Nanobody variants against a Thiomonas ArsR regulator

This site asks a binder to handle two kinds of chemistry side by side: acidic side chains that are costly to strip of water, and nonpolar patches that are favorable to bury. The target is ArsR, a bacterial regulatory protein from Thiomonas, and the binder is a nanobody (VHH) facing a mostly helical surface. All structures and binding outcomes here are computed predictions, not measurements.

Target sequence: MTPAPQIFANTLATTDQAQEGDALEAVFQEAAELFAALACPTRLQIVCQLRHGDQTVHGLVDCIDSSQPNISGHLRLLRQAGIVRRERSGRQVTYRLSSTLADALCAAVCIVN

Starting nanobody: EVQLVESGGGLVQPGGSLRLSCAASGFTIGDYTMSWVRQAPGKGLEWIGRITRLGTTKYNPSLKSLVTISRDNSKNTLYLQMNSLRAEDTATYYCARIEHDIIRLIVKEIIWGQGTTVTVSS

Modelled complex:
Amino acid sequence: MTPAPQIFANTLATTDQAQEGDALEAVFQEAAELFAALACPTRLQIVCQLRHGDQTVHGLVDCIDSSQPNISGHLRLLRQAGIVRRERSGRQVTYRLSSTLADALCAAVCIVN
Amino acid sequence: EVQLVESGGGLVQPGGSLRLSCAASGFTIGDYTMSWVRQAPGKGLEWIGRITRLGTTKYNPSLKSLVTISRDNSKNTLYLQMNSLRAEDTATYYCARIEHDIIRLIVKEIIWGQGTTVTVSS
């Protein structure tokens, strides 16, 4: 029995079958899922607002022409895709942008406009 | 501390079924792509499959009909269901958390569990 430390076991790399092809497929699958989550005007508006600072649902409703249930549903989709994170601070729940790719995409769109 | 702990391994007869569990702590399992990998005695690592953040699965084609990956985000636990087990499925089974850098198109980090041993023997 090889007494490998936990850290070495945790850093052992990929399988031969999973090395290059699966790693590239998996990263493109994650990117495609992020693009799909951004393919909605309301969700793009939410992301762009969050680039300016963390927001509550009510803050987003104030800035975006949509209902609170609709904004909450879009935030759930964005959170599931890893684009935003939900954080509790005392009694308040805020959302923040947590994807560097989503941030970069919104920056590129803003520059074009 | 990020940890993955596999369980549910043991001795099973050929043709049997087994469900392995991978309990995660220190992070939310639904935030990452998760994978199952196995290593038979004296062999290299063999990829079994993965599940993305949104629940999209992909499997090693040679194992696809025999395995199912699922998760329960409320228990922060990943599962591997294995059916119709054969002696060649004897291995140590590991779960792994995969973090990608999707801007650079690389695997940024892999965190492995300690493994659980499955022995298929009559």

Numbering is sequential along each chain rather than by an antibody scheme, and every mutation is in the binder.

1. p.Thr52Asp renders the binder far less potent in predicted binding than the start. In CDR2, Thr52 rests against target Glu33 and hydrogen bonds to it. The variant has no reliable pose, but placing one carboxylate beside another probably turns that attraction into repulsion.

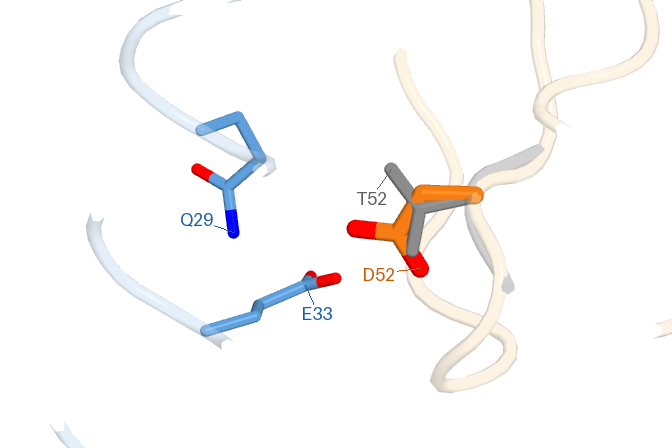
p.Thr52Asp laid onto the earlier pose, with the old side chain gray, the new one orange, and target Gln29 and Glu33 blue. Only one of the repeated predictions is pictured each time, with dashes for its possible hydrogen bonds; a bond that most other predictions lack is treated as absent in the text.

2. The predicted binding outcome for p.Ile110Val, compared with the start, is a wash. In CDR3, Ile110 only grazes target Asn10, Thr11 and Thr14, and valine grazes target Phe8 in a shifted pose. There seems to be little contact to lose, and the start remains the current lead.

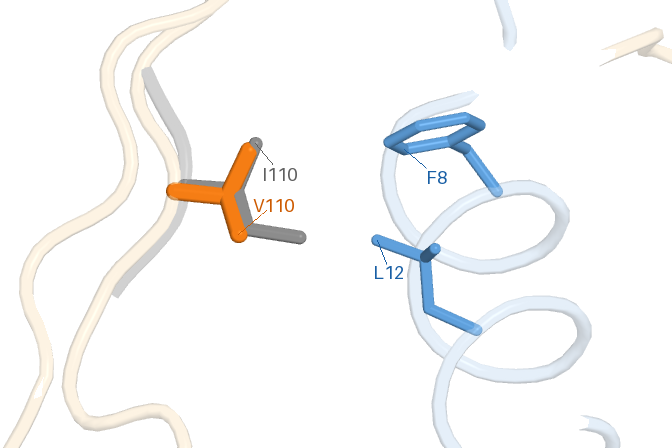
p.Ile110Val with target Phe8 and Leu12, the old binder laid onto the new pose.

3. For p.Arg50Asp, predicted binding moves in neither direction. The CDR2 salt bridge to target Glu25 disappears, and aspartate only brushes target Ala26. However, the pose shifts and binder Thr52 and Thr56 settle against target Gln29, which may offset the loss. Arg50 stays.

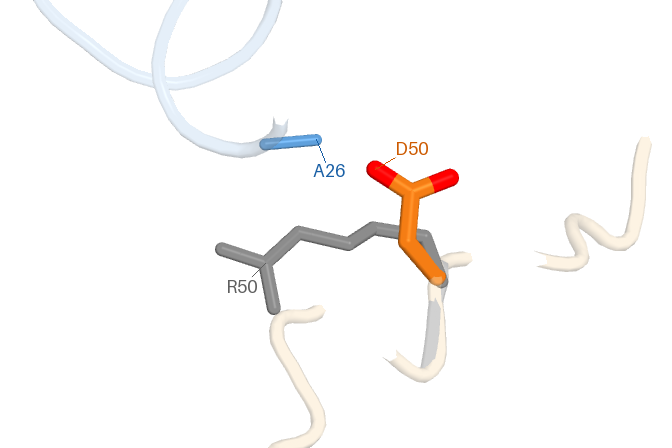
p.Arg50Asp with target Ala26, the old binder laid onto the new pose.

4. p.Leu54Met makes the binder more potent in predicted binding. Methionine keeps this CDR2 position's contacts with target Glu33, Gln80 and Ala81 and also reaches Leu77, plausibly because it is longer and more flexible. Next door, binder Arg53 trades contact with target Gly82 for a hydrogen bond to the target's Gln80 backbone. This becomes the current lead.

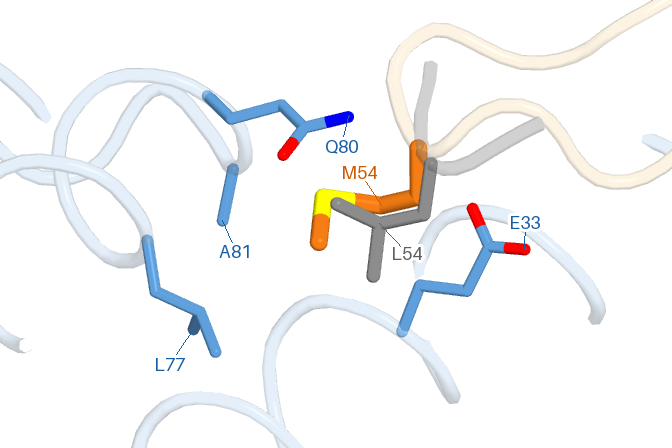
p.Leu54Met with target Glu33, Leu77, Gln80 and Ala81.

5. Against the current lead, p.Ser35Met + p.Thr52Lys + p.Leu105Val is a large predicted loss. Beforehand, Ser35 in CDR1 has no steady partner, Thr52 hydrogen bonds to target Glu33, and Leu105 in CDR3 lies against target Phe28. The variant cannot be placed with confidence, so the damage cannot be assigned to any one mutation.

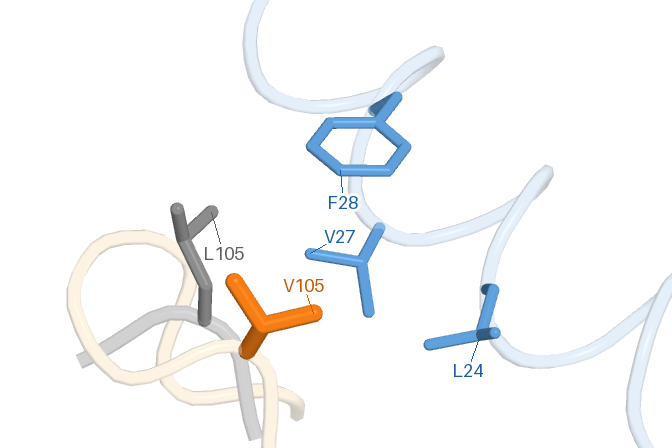
p.Leu105Val with target Leu24, Val27 and Phe28.

6. With p.Arg50Lys, predicted binding heads sharply downward. Arg50 forms a salt bridge with target Glu25, and although lysine keeps the charge, no dependable pose emerges. Since aspartate is tolerated here in the starting design, charge alone is no explanation, and the contacts leave the difference unresolved.

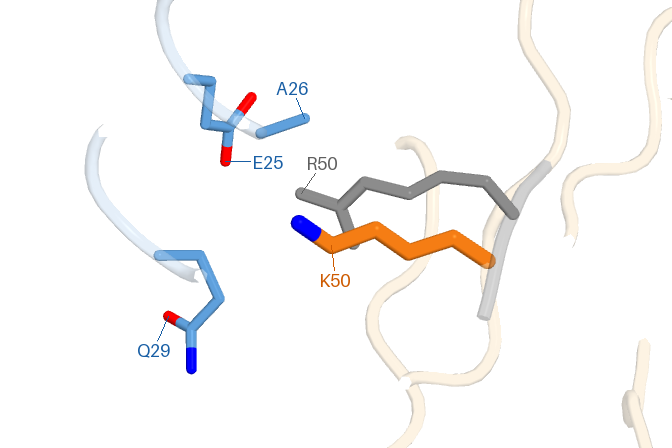
p.Arg50Lys with target Glu25, Ala26 and Gln29.

7. p.Asp31Arg leaves the binder neither more nor less potent in the prediction. Asp31 in CDR1 pairs with target Arg85 in the start but has no lasting contact in the current lead. Arginine puts a like charge near that residue, perhaps tolerated because water screens it. Asp31 is retained.

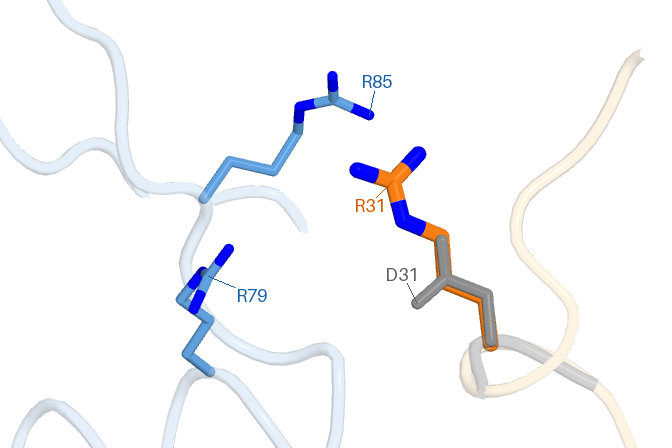
p.Asp31Arg with target Arg79 and Arg85.

8. The computed outcome for p.Ile102Leu, relative to the current lead, is a gain. In CDR3, isoleucine contacts target Ala31, Leu34 and Leu101, whereas leucine sits against target Glu30 and Ala31. The pose shifts, with binder Arg53 hydrogen bonding to the backbone of target Arg79 and framework Trp112 meeting target Leu12. Moving the side chain's branch point may let the whole binder seat better. Leu102 is carried forward.

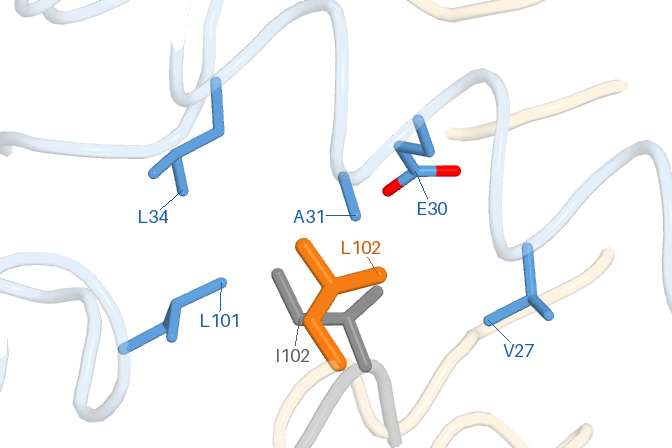
p.Ile102Leu with target Val27, Glu30, Ala31, Leu34 and Leu101.

9. For p.Met34Thr + p.Ala96Tyr + p.Ile110Val, the direction of predicted binding is upward. Position 34 in CDR1 makes no steady contact before or after. In CDR3, Tyr96 reaches target Gln19 and Asp22, hydrogen bonding to the latter, where alanine had no partner, and position 110 moves from target Ala9 to Gln19. In the shifted pose, binder Ser35 and Trp47 hydrogen bond to target Asp22 and binder Arg50 forms a salt bridge with it, while the contacts with target Arg79 and Leu12 are lost. Surrounding that carboxylate with donors is a plausible benefit, but tyrosine is not tested alone. All three mutations enter the current lead.

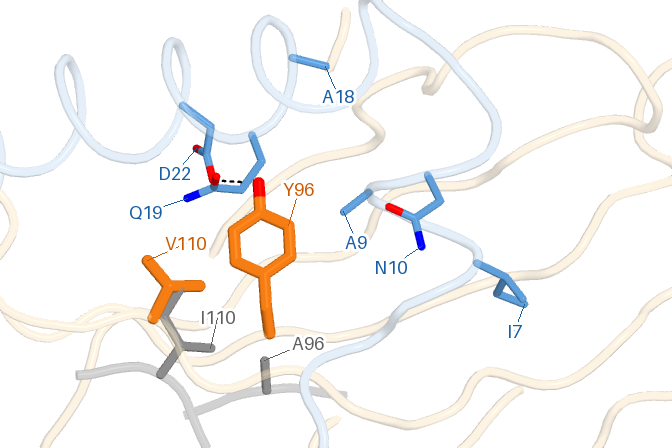
p.Ala96Tyr + p.Ile110Val with target Ile7, Ala9, Asn10, Ala18, Gln19 and Asp22.

10. p.Val110Ala renders the binder less potent in modelled binding. Valine leans on target Gln19, while alanine only skims target Phe8. Binder His100 also loses its hydrogen bond to the backbone of target Val27, and binder Val107 leaves target Leu24, suggesting that some bulk here helps position the rest of CDR3.

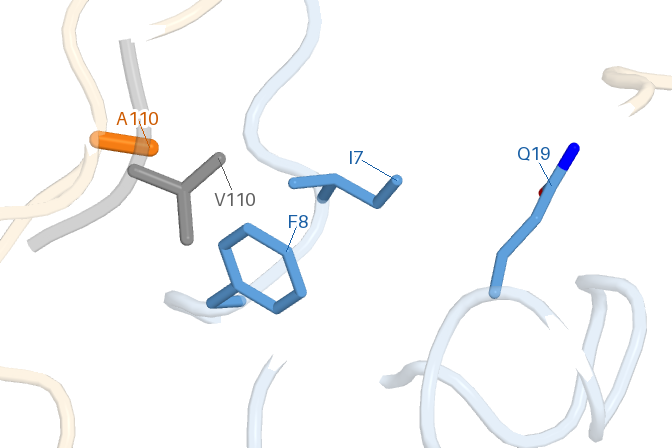
p.Val110Ala with target Ile7, Phe8 and Gln19.

11. Compared with the current lead, p.Arg50Gln is a large loss in predicted binding. Arginine now bridges target Asp22 and Glu25, whereas the shorter, neutral glutamine hardly reaches target Asp22 and Ala26. The pose shifts, binder Ser35 and Trp47 lose their bonds to target Asp22, and framework Leu45 leaves target Thr15. In this background, Arg50 appears to hold a wider polar network together.

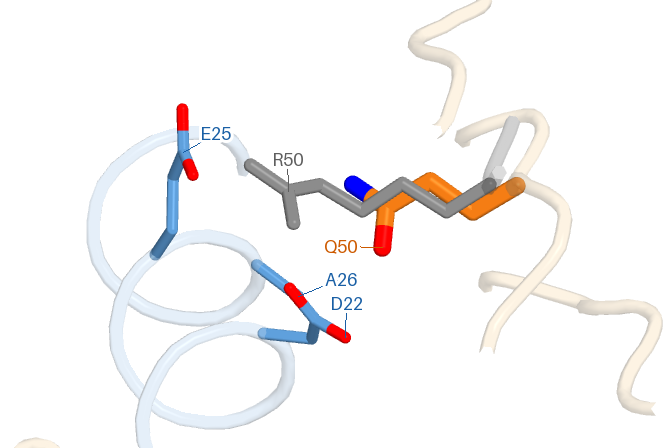
p.Arg50Gln with target Asp22, Glu25 and Ala26.

12. p.Arg53His + p.Thr56Ser + p.His100Trp sends predicted binding steeply downward. In the current lead, Arg53 bonds to the backbone of target Gln80, and Thr56 to target Glu33. His100 fits closely along a target helix, hydrogen bonding to its Glu30 and the backbones of its Ala23 and Val27. Tryptophan may be too bulky there, but with combined mutations and no trustworthy pose, that is a guess.

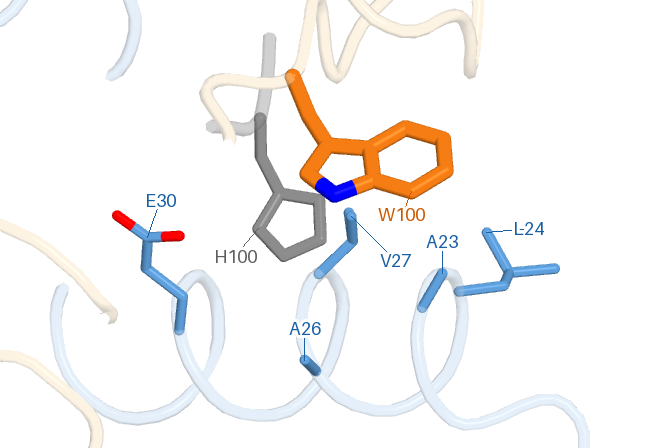
p.His100Trp with target Ala23, Leu24, Ala26, Val27 and Glu30.

13. p.Thr56Ser alone leaves predicted potency about the same. The CDR2 hydrogen bond to target Glu33 gives way to glancing contact with target Gln29 and Glu33. That bond seems dispensable, which points to the other mutations, or their combination, in the previous variant. The current lead keeps Thr56.

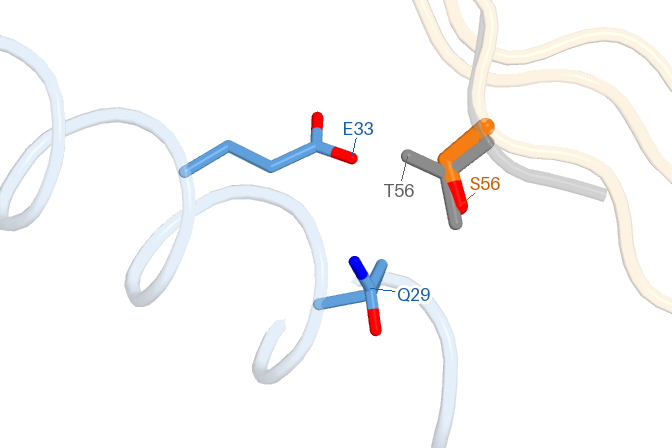
p.Thr56Ser with target Gln29 and Glu33.

14. The predicted outcome for p.Met54Tyr, against the current lead, is a large loss. Tyrosine keeps contact with target Glu33 and Ala81 but exchanges Gln80 for Glu30. Binder Arg53 also meets target Glu30, and binder Leu45 slides from target Thr15 to Asp16. The rigid ring probably fits poorly in a space that accepts leucine and favors methionine.

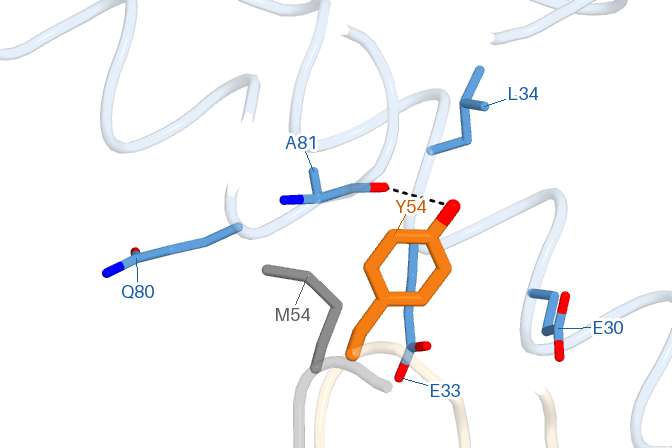
p.Met54Tyr with target Glu30, Glu33, Leu34, Gln80 and Ala81.

15. For p.Val110Gln, computed binding goes down. Valine's packing against target Gln19 is replaced by a hydrogen bond to the same residue. The new bond may not repay the cost of desolvating and ordering a flexible amide.

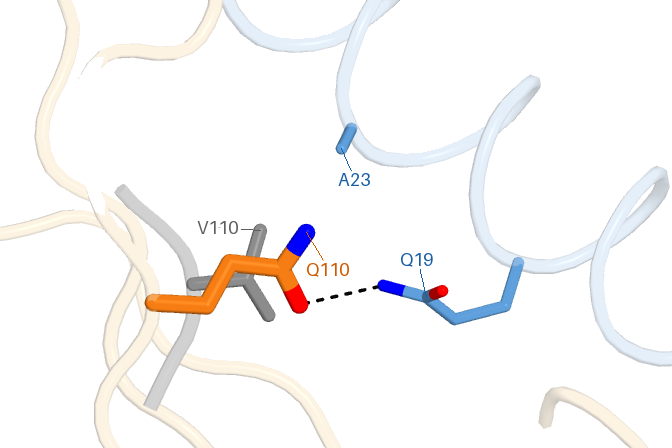
p.Val110Gln with target Gln19 and Ala23.

16. p.Arg53Gly is predicted to make the binder less potent. Arginine hydrogen bonds to the backbone of target Gln80 and rests on target Ala81, while glycine retains only a faint touch on Gln80. Losing that hold, perhaps along with a looser CDR2, likely explains the drop.

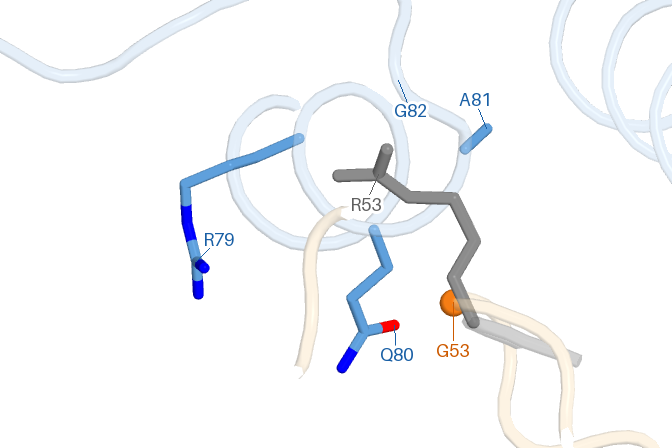
p.Arg53Gly with target Arg79, Gln80, Ala81 and Gly82.

17. Set beside the current lead, p.Leu102Lys is a predicted loss. Leucine covers target Glu30 and Ala31. Lysine gives up the alanine contact and forms a salt bridge with the glutamate, which also gains a hydrogen bond from the backbone of binder Thr33. Nonpolar fit appears to be worth more here than these polar additions.

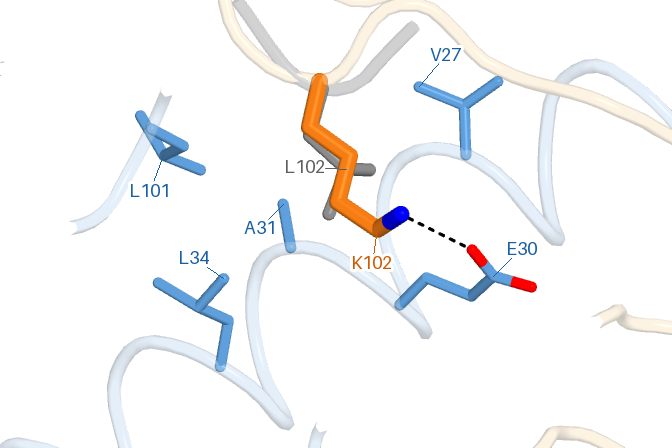
p.Leu102Lys with target Val27, Glu30, Ala31, Leu34 and Leu101.

18. With p.Arg53Leu + p.Lys58Arg + p.Leu102Asn, predicted binding falls sharply. Position 53 leaves target Gln80 and Ala81 for Glu30. Position 58 in CDR2 loses its salt bridge to target Glu25 and merely brushes Gln29, and Asn102 only skims target Glu30 and Leu101. Binder Arg50 and Thr52 pick up target Gln29, while binder Val107 loses target Leu24. The losses may add up, but their shares cannot be separated.

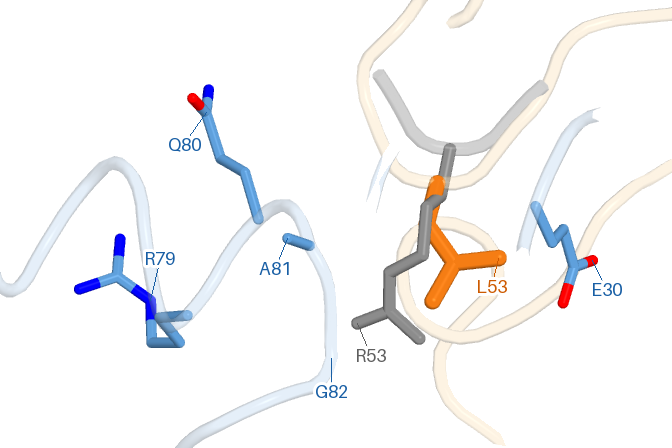
p.Arg53Leu with target Glu30, Arg79, Gln80, Ala81 and Gly82.

The best design overall is variant 9, which carries p.Met34Thr + p.Leu54Met + p.Ala96Tyr + p.Ile102Leu + p.Ile110Val. Its predicted binding is far better than the start's, and its interface is modelled with confidence.

Final nanobody: EVQLVESGGGLVQPGGSLRLSCAASGFTIGDYTTSWVRQAPGKGLEWIGRITRMGTTKYNPSLKSLVTISRDNSKNTLYLQMNSLRAEDTATYYCYRIEHDLIRLIVKEVIWGQGTTVTVSS

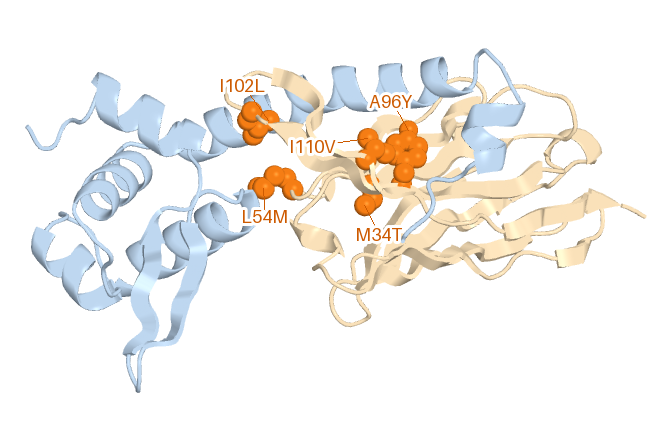
The whole final complex, with the target pale blue, the binder pale orange and side chains that differ from the start as orange spheres.

The predictions favor a binder that lines the target's acidic helix with hydrogen bond donors and well-placed positive charges. Binder Ser35, Trp47, Arg50 and Tyr96 surround target Asp22, and binder Arg50 and Lys58 pair with target Glu25. Farther along, binder Thr33 and His100 meet target Glu30, and the small, neutral Thr52 meets target Glu33. Near target Gln80 and Ala81, the preference is for arginine at binder position 53 and a flexible methionine at 54. In CDR3, medium-sized aliphatic side chains do best at the positions compared singly, leucine at 102 and valine at 110, while binder Ile103, Leu105 and Val107 cover nearby nonpolar surface.

The predictions argue against an acid at binder position 52, glycine at 53, tyrosine at 54, lysine at 102, and alanine or glutamine at 110. Lysine and glutamine are poor substitutes for Arg50 in the backgrounds tried. At 102 and 110, a new salt bridge or hydrogen bond is not expected to make up for the packing it displaces.